The target was an integral membrane protein from Sordariomycetidae.

Target sequence: MASRQFFDPLVLLRVAPLVTTSASLWYSVDQFGLYTLLLGPRLRETAAQLLPGWWQVNLAPGLAAIFGLYGVSIGAGVANLLYKGGVGASRLYGYGAAFALSHFLFVPAVMYKIKAMVDDEPKGEAPAHQRRWLNVHVVRSLISDLPGFLCFLFAVTQSLKAV

Starting design, an 88-residue minibinder: KEKETPWEVFEDLFVDAYENDGGEITFGVALGAALTTFITTTVTSGGNIEKAVKEAADAAEAAEVLVTDLARIFRRRRRRRRRRRRRR

In silico complex, binder last:
Amino acid sequence: MASRQFFDPLVLLRVAPLVTTSASLWYSVDQFGLYTLLLGPRLRETAAQLLPGWWQVNLAPGLAAIFGLYGVSIGAGVANLLYKGGVGASRLYGYGAAFALSHFLFVPAVMYKIKAMVDDEPKGEAPAHQRRWLNVHVVRSLISDLPGFLCFLFAVTQSLKAV
Amino acid sequence: KEKETPWEVFEDLFVDAYENDGGEITFGVALGAALTTFITTTVTSGGNIEKAVKEAADAAEAAEVLVTDLARIFRRRRRRRRRRRRRR
Repeated sequence: MASRQFFDPLVLLRVAPLVTTSASLWYSVDQFGLYTLLLGPRLRETAAQLLPGWWQVNLAPGLAAIFGLYGVSIGAGVANLLYKGGVGASRLYGYGAAFALSHFLFVPAVMYKIKAMVDDEPKGEAPAHQRRWLNVHVVRSLISDLPGFLCFLFAVTQSLKAV
Repeated sequence: KEKETPWEVFEDLFVDAYENDGGEITFGVALGAALTTFITTTVTSGGNIEKAVKEAADAAEAAEVLVTDLARIFRRRRRRRRRRRRRR
């Protein structure tokens, strides 16, 4: 008999997208910090040598993290939108899922930059491509990831307030 | 003869990433699918953990098949694009 659980399943469903979008935001902040340091004057030549191989190796783990985190954020967000709950809270879960999904609208803005770094074309210019990637990354974080997080934060706080 | 679109570049990079470490991509997609399905099924089934575990496992398997199929499809598309480009 499951009369007592460590987690109420409904509470878990309501907070899950907040947890995963929080992780996505931290991942974004960590990437910003890492690449900003790597692009500094002391490391520029090292970065030019490192970045092509880095992106070749990091693409699979990066995709895994993005698909895993955004899979839960979008999936649980939609589940909260469709599951019967407070009308206002449900709408915020929908907006959160939409903002999380919009992360992928930036594929056109980043793919050529990533490929240029992977191919090292033009040779030795990977740091310039990384800087352009980083600029898109900041915009994507501010327009997509942060609003998505805020939608889920407000959705959770409204849902828990009713208890 | 035309330059690749950004989405075609994504497909190429996805294939390269899958050939380098497809297990990691699969794990990420499967974990996301499984966690979402587990939580959702636990709620909709009124706390039936056994059902939620089964549905999550099925979702992970479906995700694994999807990733494998996408890599195959994208690899085929890349091969066709490279054949056309030979003629420039």

All structures and binding changes described here were computational predictions, not experimental observations.

## Variant 1: D21N

D21N in the binder produced looser predicted binding than the baseline, meaning the best design so far, here the starting one. D21 sat in the loop between the binder's first two helices and only grazed target A60. The neutral asparagine rested more fully against A60, so the contacts did not explain the decline. D21 was retained.

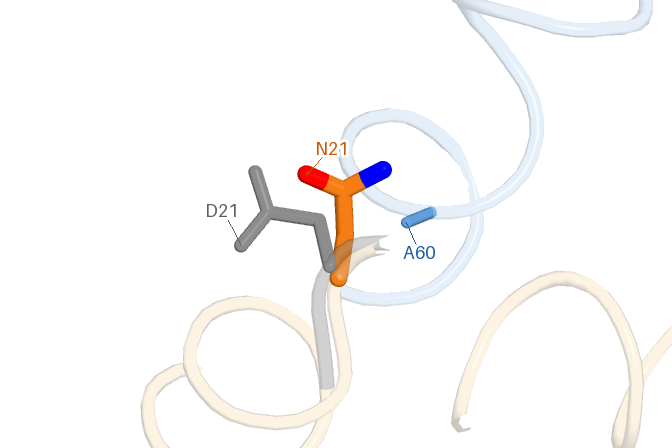
D21N beside target A60, with the old side chain in gray, the new one in orange and target residues in blue. Here and below, any dashes link polar atoms that lie close in one sampled model; the text counts only contacts that most of the models share.

## Variant 2: E24V

With E24V, predicted binding came out stronger than for the baseline. Both side chains lay against target P61 from binder helix 2. A proline ring offers a nonpolar surface and no partner for a carboxylate, so a compact hydrocarbon side chain probably suited the spot better than glutamate. This variant became the baseline.

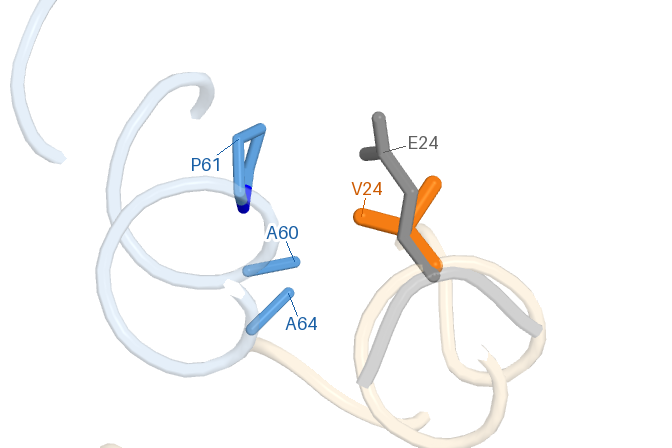
E24V with target A60, P61 and A64.

## Variant 3: P6D

With P6D, modelled binding weakened sharply. P6, at the start of binder helix 1, had fitted against target P108 and Y112. Aspartate gave up P108, reached M111 and hydrogen-bonded to Y112, while the backbone hydrogen bond between binder E4 and that tyrosine disappeared.

Further along, binder F10 gained contact with target V107, binder L13 met target M111, and binder N20 formed a hydrogen bond to the backbone of target Q56. These additions apparently could not offset placing a charge on a largely nonpolar patch and losing the proline's fit. P6 stayed.

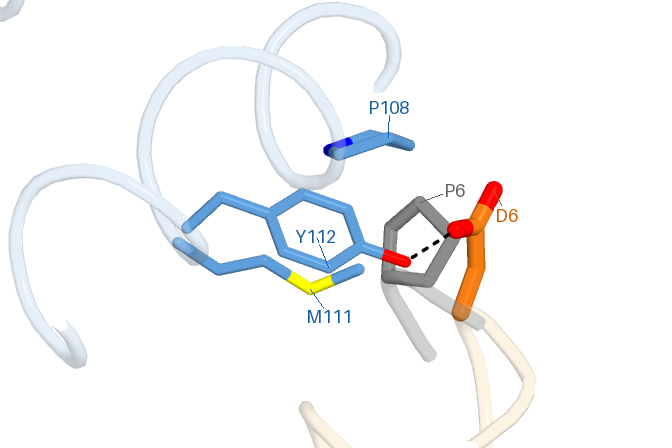
P6D with target P108, M111 and Y112.

## Variant 4: V9L

In silico, V9L lowered affinity for the target by a large margin. In binder helix 1, leucine touched the same target residues as valine had: M111, Y112 and K115. The only contact lost was between binder K3 and target Y112. That seemed little for so large a drop, though the longer side chain may have fitted poorly in a space suited to valine. The substitution was dropped.

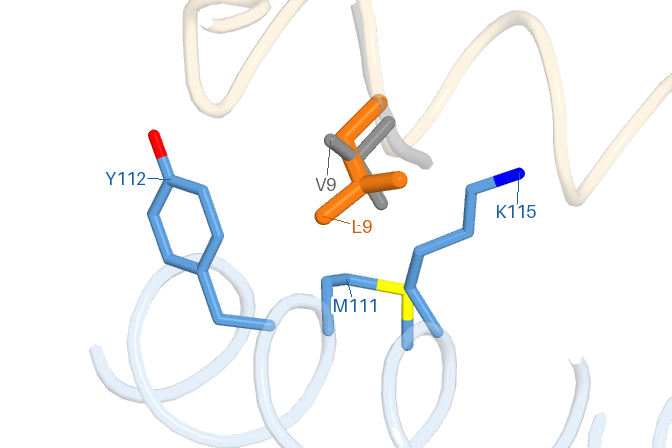
V9L with target M111, Y112 and K115.

## Variant 5: G32A

G32A, compared with the baseline, gave roughly equivalent predicted binding. G32 in binder helix 2 had made only glancing contact with target G68 and V72, whereas the added methyl group settled against target G68 and G71. Glycines leave a shallow surface on a helix that can accept a small side chain, but filling it brought no clear benefit here. The baseline was unchanged.

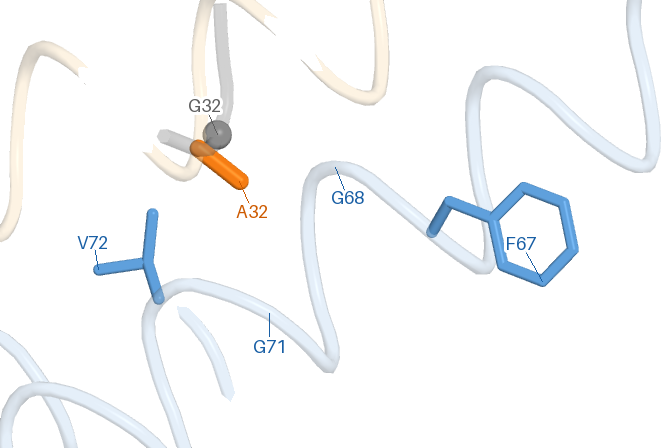
G32A with target F67, G68, G71 and V72.

## Variant 6: K3L, F10V and L13F

With K3L, F10V and L13F together, predicted binding came out far weaker than for the baseline. K3, in the binder's N-terminal loop, had leaned on target Y112, but leucine found no lasting partner. In helix 1, F10V traded target M111 for V107 and P108. L13F kept target L59 and I114 and picked up M111, but lost K115 and V118.

Binder I25 gained target F67, while binder W7 lost target V107 and binder V9 lost target K115. Shrinking one side chain and enlarging another a turn away may have disturbed how helix 1 lay on the target, although no single substitution could be blamed. None was kept.

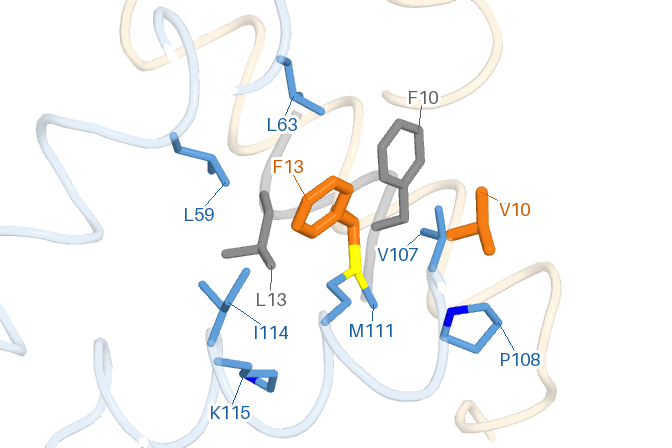
L13F and F10V with target L59, L63, V107, P108, M111, I114 and K115.

## Variant 7: F14L

With F14L, computed binding weakened. F14 in binder helix 1 had brushed target L63 and F67, and leucine retained only the light touch on L63. Binder L13 also lost target K115, while binder D21 gained target A60. The aromatic ring may have mattered more than its slight contacts suggested, by reaching toward target F67 or supporting nearby binder side chains. F14 was retained.

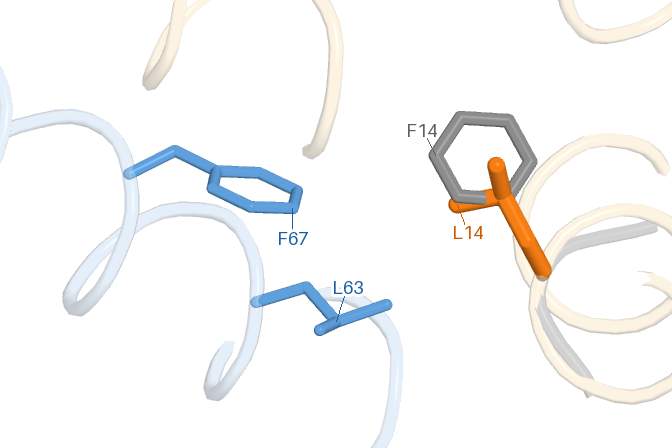
F14L with target L63 and F67.

## Variant 8: K3M, A17M and G47F

In silico, K3M, A17M and G47F together greatly reduced affinity, and the binder could no longer be placed reliably on the target. In the baseline, binder K3 touched target Y112, A17 in helix 1 sat against target L59 and A60, and the loop residue G47 had no consistent partner.

Methionine may have been too large for the alanine's place, or phenylalanine may have strained a loop that relied on glycine's flexibility. Without a dependable structure or separate variants, these remained guesses. All three were discarded.

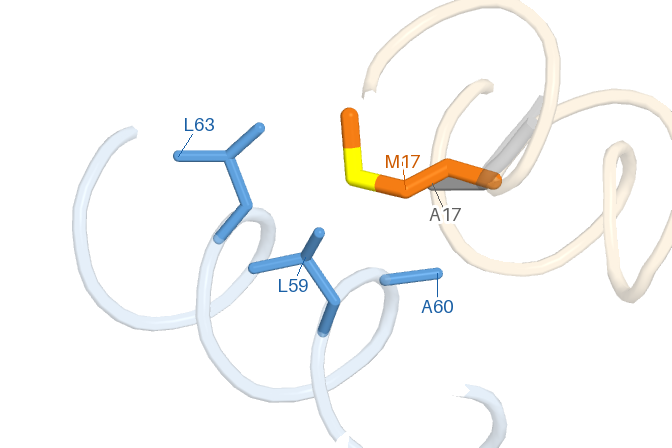
A17M with target L59, A60 and L63.

## Variant 9: N20H

N20H left predicted binding about equivalent to the baseline. N20, at the end of binder helix 1, had only skimmed target Q56 and V57, and histidine made no persistent contact. The position appeared to lie at the rim of the interface and contribute little. N20 stayed.

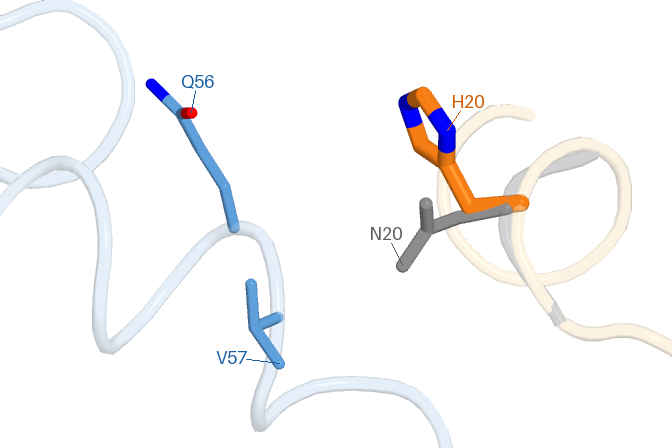
N20H with target Q56 and V57.

## Variant 10: T5V

With T5V, modelled binding came out weaker than for the baseline. Both residues made only marginal contact with target Y112 from the loop just before binder helix 1. Elsewhere, binder W7 lost target V107 and binder L13 gained target M111. A threonine in such a position often caps the helix through its hydroxyl group, which valine lacks, so the cost may have arisen within the binder. T5 was retained.

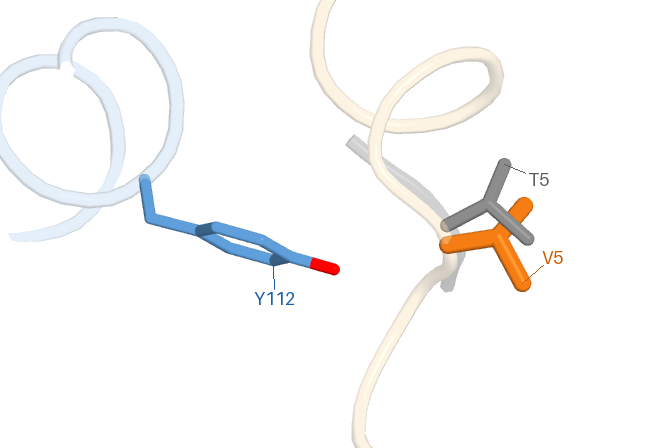
T5V beside target Y112.

## Variant 11: T44F

With T44F, predicted binding held about steady. At the end of binder helix 2, threonine and phenylalanine each lay against Y83 in a target loop. Binder L13 gained target M111 and binder T40 gained target A79, while binder L35 lost target V72. The position seemed to have room for a ring without rewarding it, and the substitution was not carried forward.

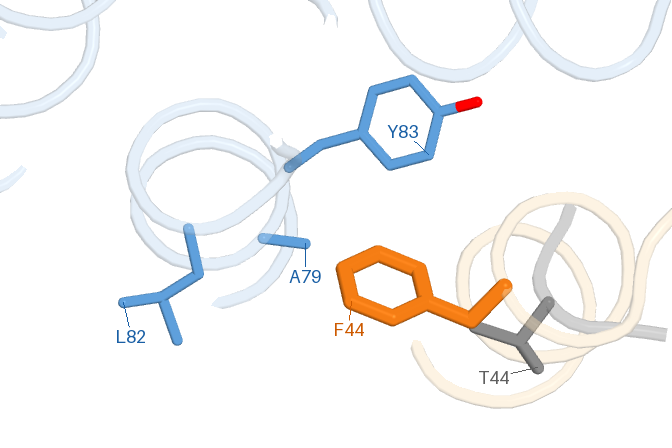
T44F with target A79, L82 and Y83.

## Variant 12: T5E, V9R and L35M

In silico, T5E, V9R and L35M together lowered affinity steeply, leaving no trustworthy arrangement of the complex. In the baseline, binder T5 lightly touched target Y112, binder V9 nestled among target M111, Y112 and K115, and L35 in helix 2 met target V72.

Arginine would have brought bulk and a positive charge close to target K115, at a position where even leucine had fared badly. T5E also removed the possible threonine cap. Either could have contributed, but neither was separated from the other or from L35M. None was adopted.

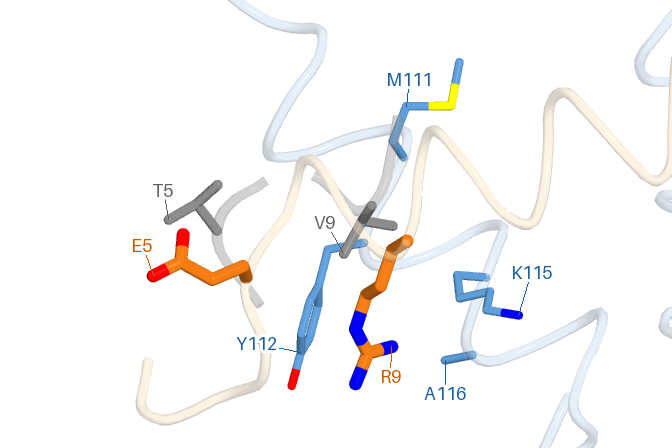
V9R and T5E with target M111, Y112, K115 and A116.

## Variant 13: A17K

A17K, compared with the baseline, produced much looser predicted binding. Lysine kept the alanine's contact with target L59 and hydrogen-bonded to the backbone of target Q56, but lost target A60. Binder L13 also lost target I114, while binder D21 gained target A60 and binder T36 formed a hydrogen bond to the backbone of target G71.

A long, charged side chain probably disrupted a close nonpolar fit, at a cost the new hydrogen bonds did not repay. A preference for a small residue would also agree with the earlier variant containing A17M. A17 stayed.

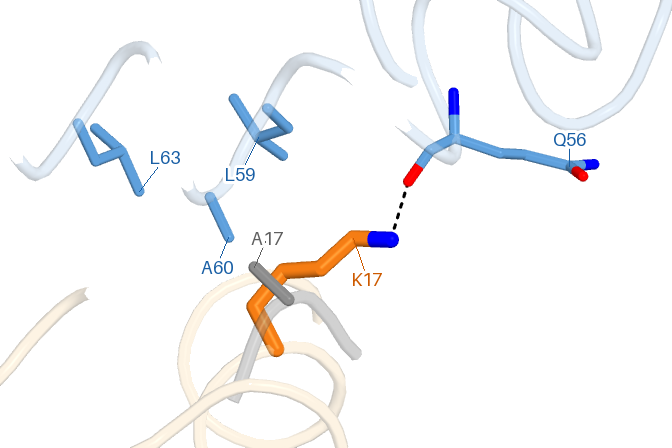
A17K with target Q56, L59, A60 and L63.

## Variant 14: G32A, T36N and T42A

With G32A, T36N and T42A, all in binder helix 2, predicted binding came out stronger than for the baseline. A32 again settled against target G68 and G71. N36 kept the threonine's contact with target G75 and added hydrogen bonds to the backbone of target G71 and A76. A42 preserved the contact with target P9 using a smaller, nonpolar side chain.

Small residues leave a helix backbone accessible, and asparagine's amide can both donate and accept hydrogen bonds, which made N36 a plausible contributor. However, T36N and T42A were never tried separately, and G32A, though neutral alone, might have helped in combination. All three were carried into the new baseline.

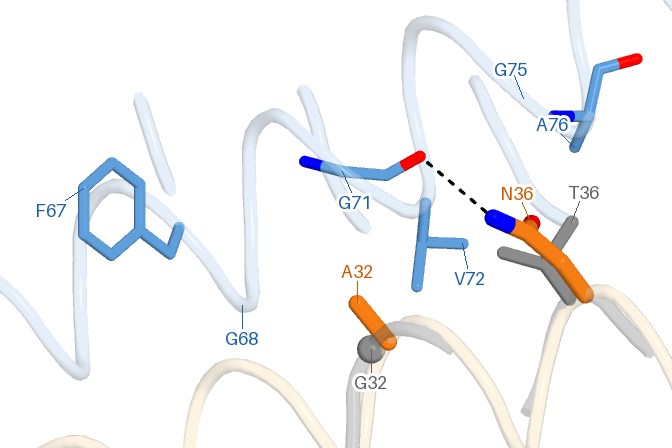
T36N and G32A with target F67, G68, G71, V72, G75 and A76.

## Variant 15: L13V, A32L and N36E

With L13V, A32L and N36E, predicted binding weakened severely, and the binder's position on the target became uncertain. In the baseline, binder L13 touched target L59 and I114, binder A32 faced target G68 and G71, and binder N36 bonded to the target backbone.

Valine may have been too short at 13 and leucine too bulky at 32, while glutamate at 36 would have introduced a charge unable to donate the amide's hydrogen bonds. Their individual effects could not be distinguished, and none was kept.

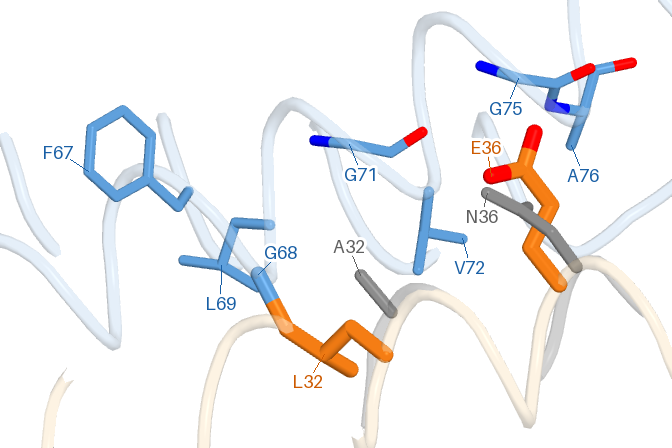
N36E and A32L with target F67, G68, L69, G71, V72, G75 and A76.

## The resulting design

Variant 14 was the best overall, carrying E24V, G32A, T36N and T42A. It was predicted to bind better than the starting design, with a confidently modelled interface.

Final sequence: KEKETPWEVFEDLFVDAYENDGGVITFGVALAAALNTFITTAVTSGGNIEKAVKEAADAAEAAEVLVTDLARIFRRRRRRRRRRRRRR

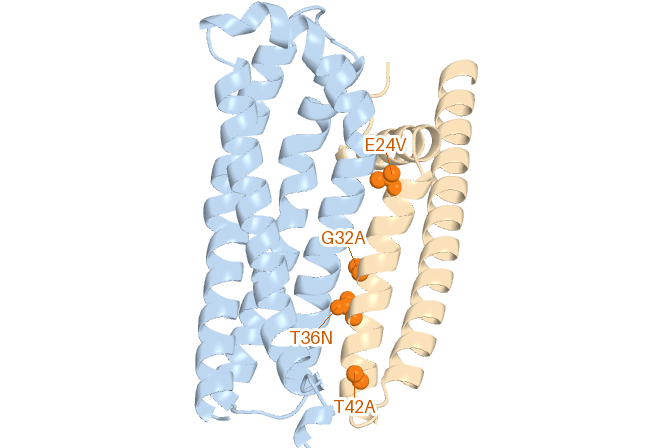
The final complex, with the target in pale blue, the binder in pale orange and side chains that differ from the start as orange spheres.

## What the target wanted from a binder

The predictions favored two binder helices presenting closely fitted, mostly nonpolar side chains. On helix 1, P6, W7, V9 and F10 covered the target patch of V107, P108, M111, Y112 and K115. Binder L13 bridged target L59 and I114, binder F14 reached target F67, and the small binder A17 sat against target L59 and A60. Single substitutions supported keeping proline at 6, valine at 9, an aromatic ring at 14, alanine at 17, and the flanking T5 and D21.

On helix 2, the predictions favored valine over glutamate at 24, against target P61. Opposite target G68, G71 and G75, the best design had a small residue at 32 and a neutral hydrogen-bonding amide at 36, together with alanine at 42 against target P9, a benefit shown only for the set. Binder I25, V29, L35, I39 and V43 supplied further nonpolar contact, although their individual importance was not isolated. Positions 20 and 44 each tolerated a ring without gain.

The predictions argued against charges on the nonpolar patches, as at binder positions 6 and 17, and against extra bulk at 9. Large side chains at 32 and a carboxylate at 36 were also suspect, though seen only in combination. Added contacts or hydrogen bonds did not reliably improve predicted binding when the existing fit was disturbed.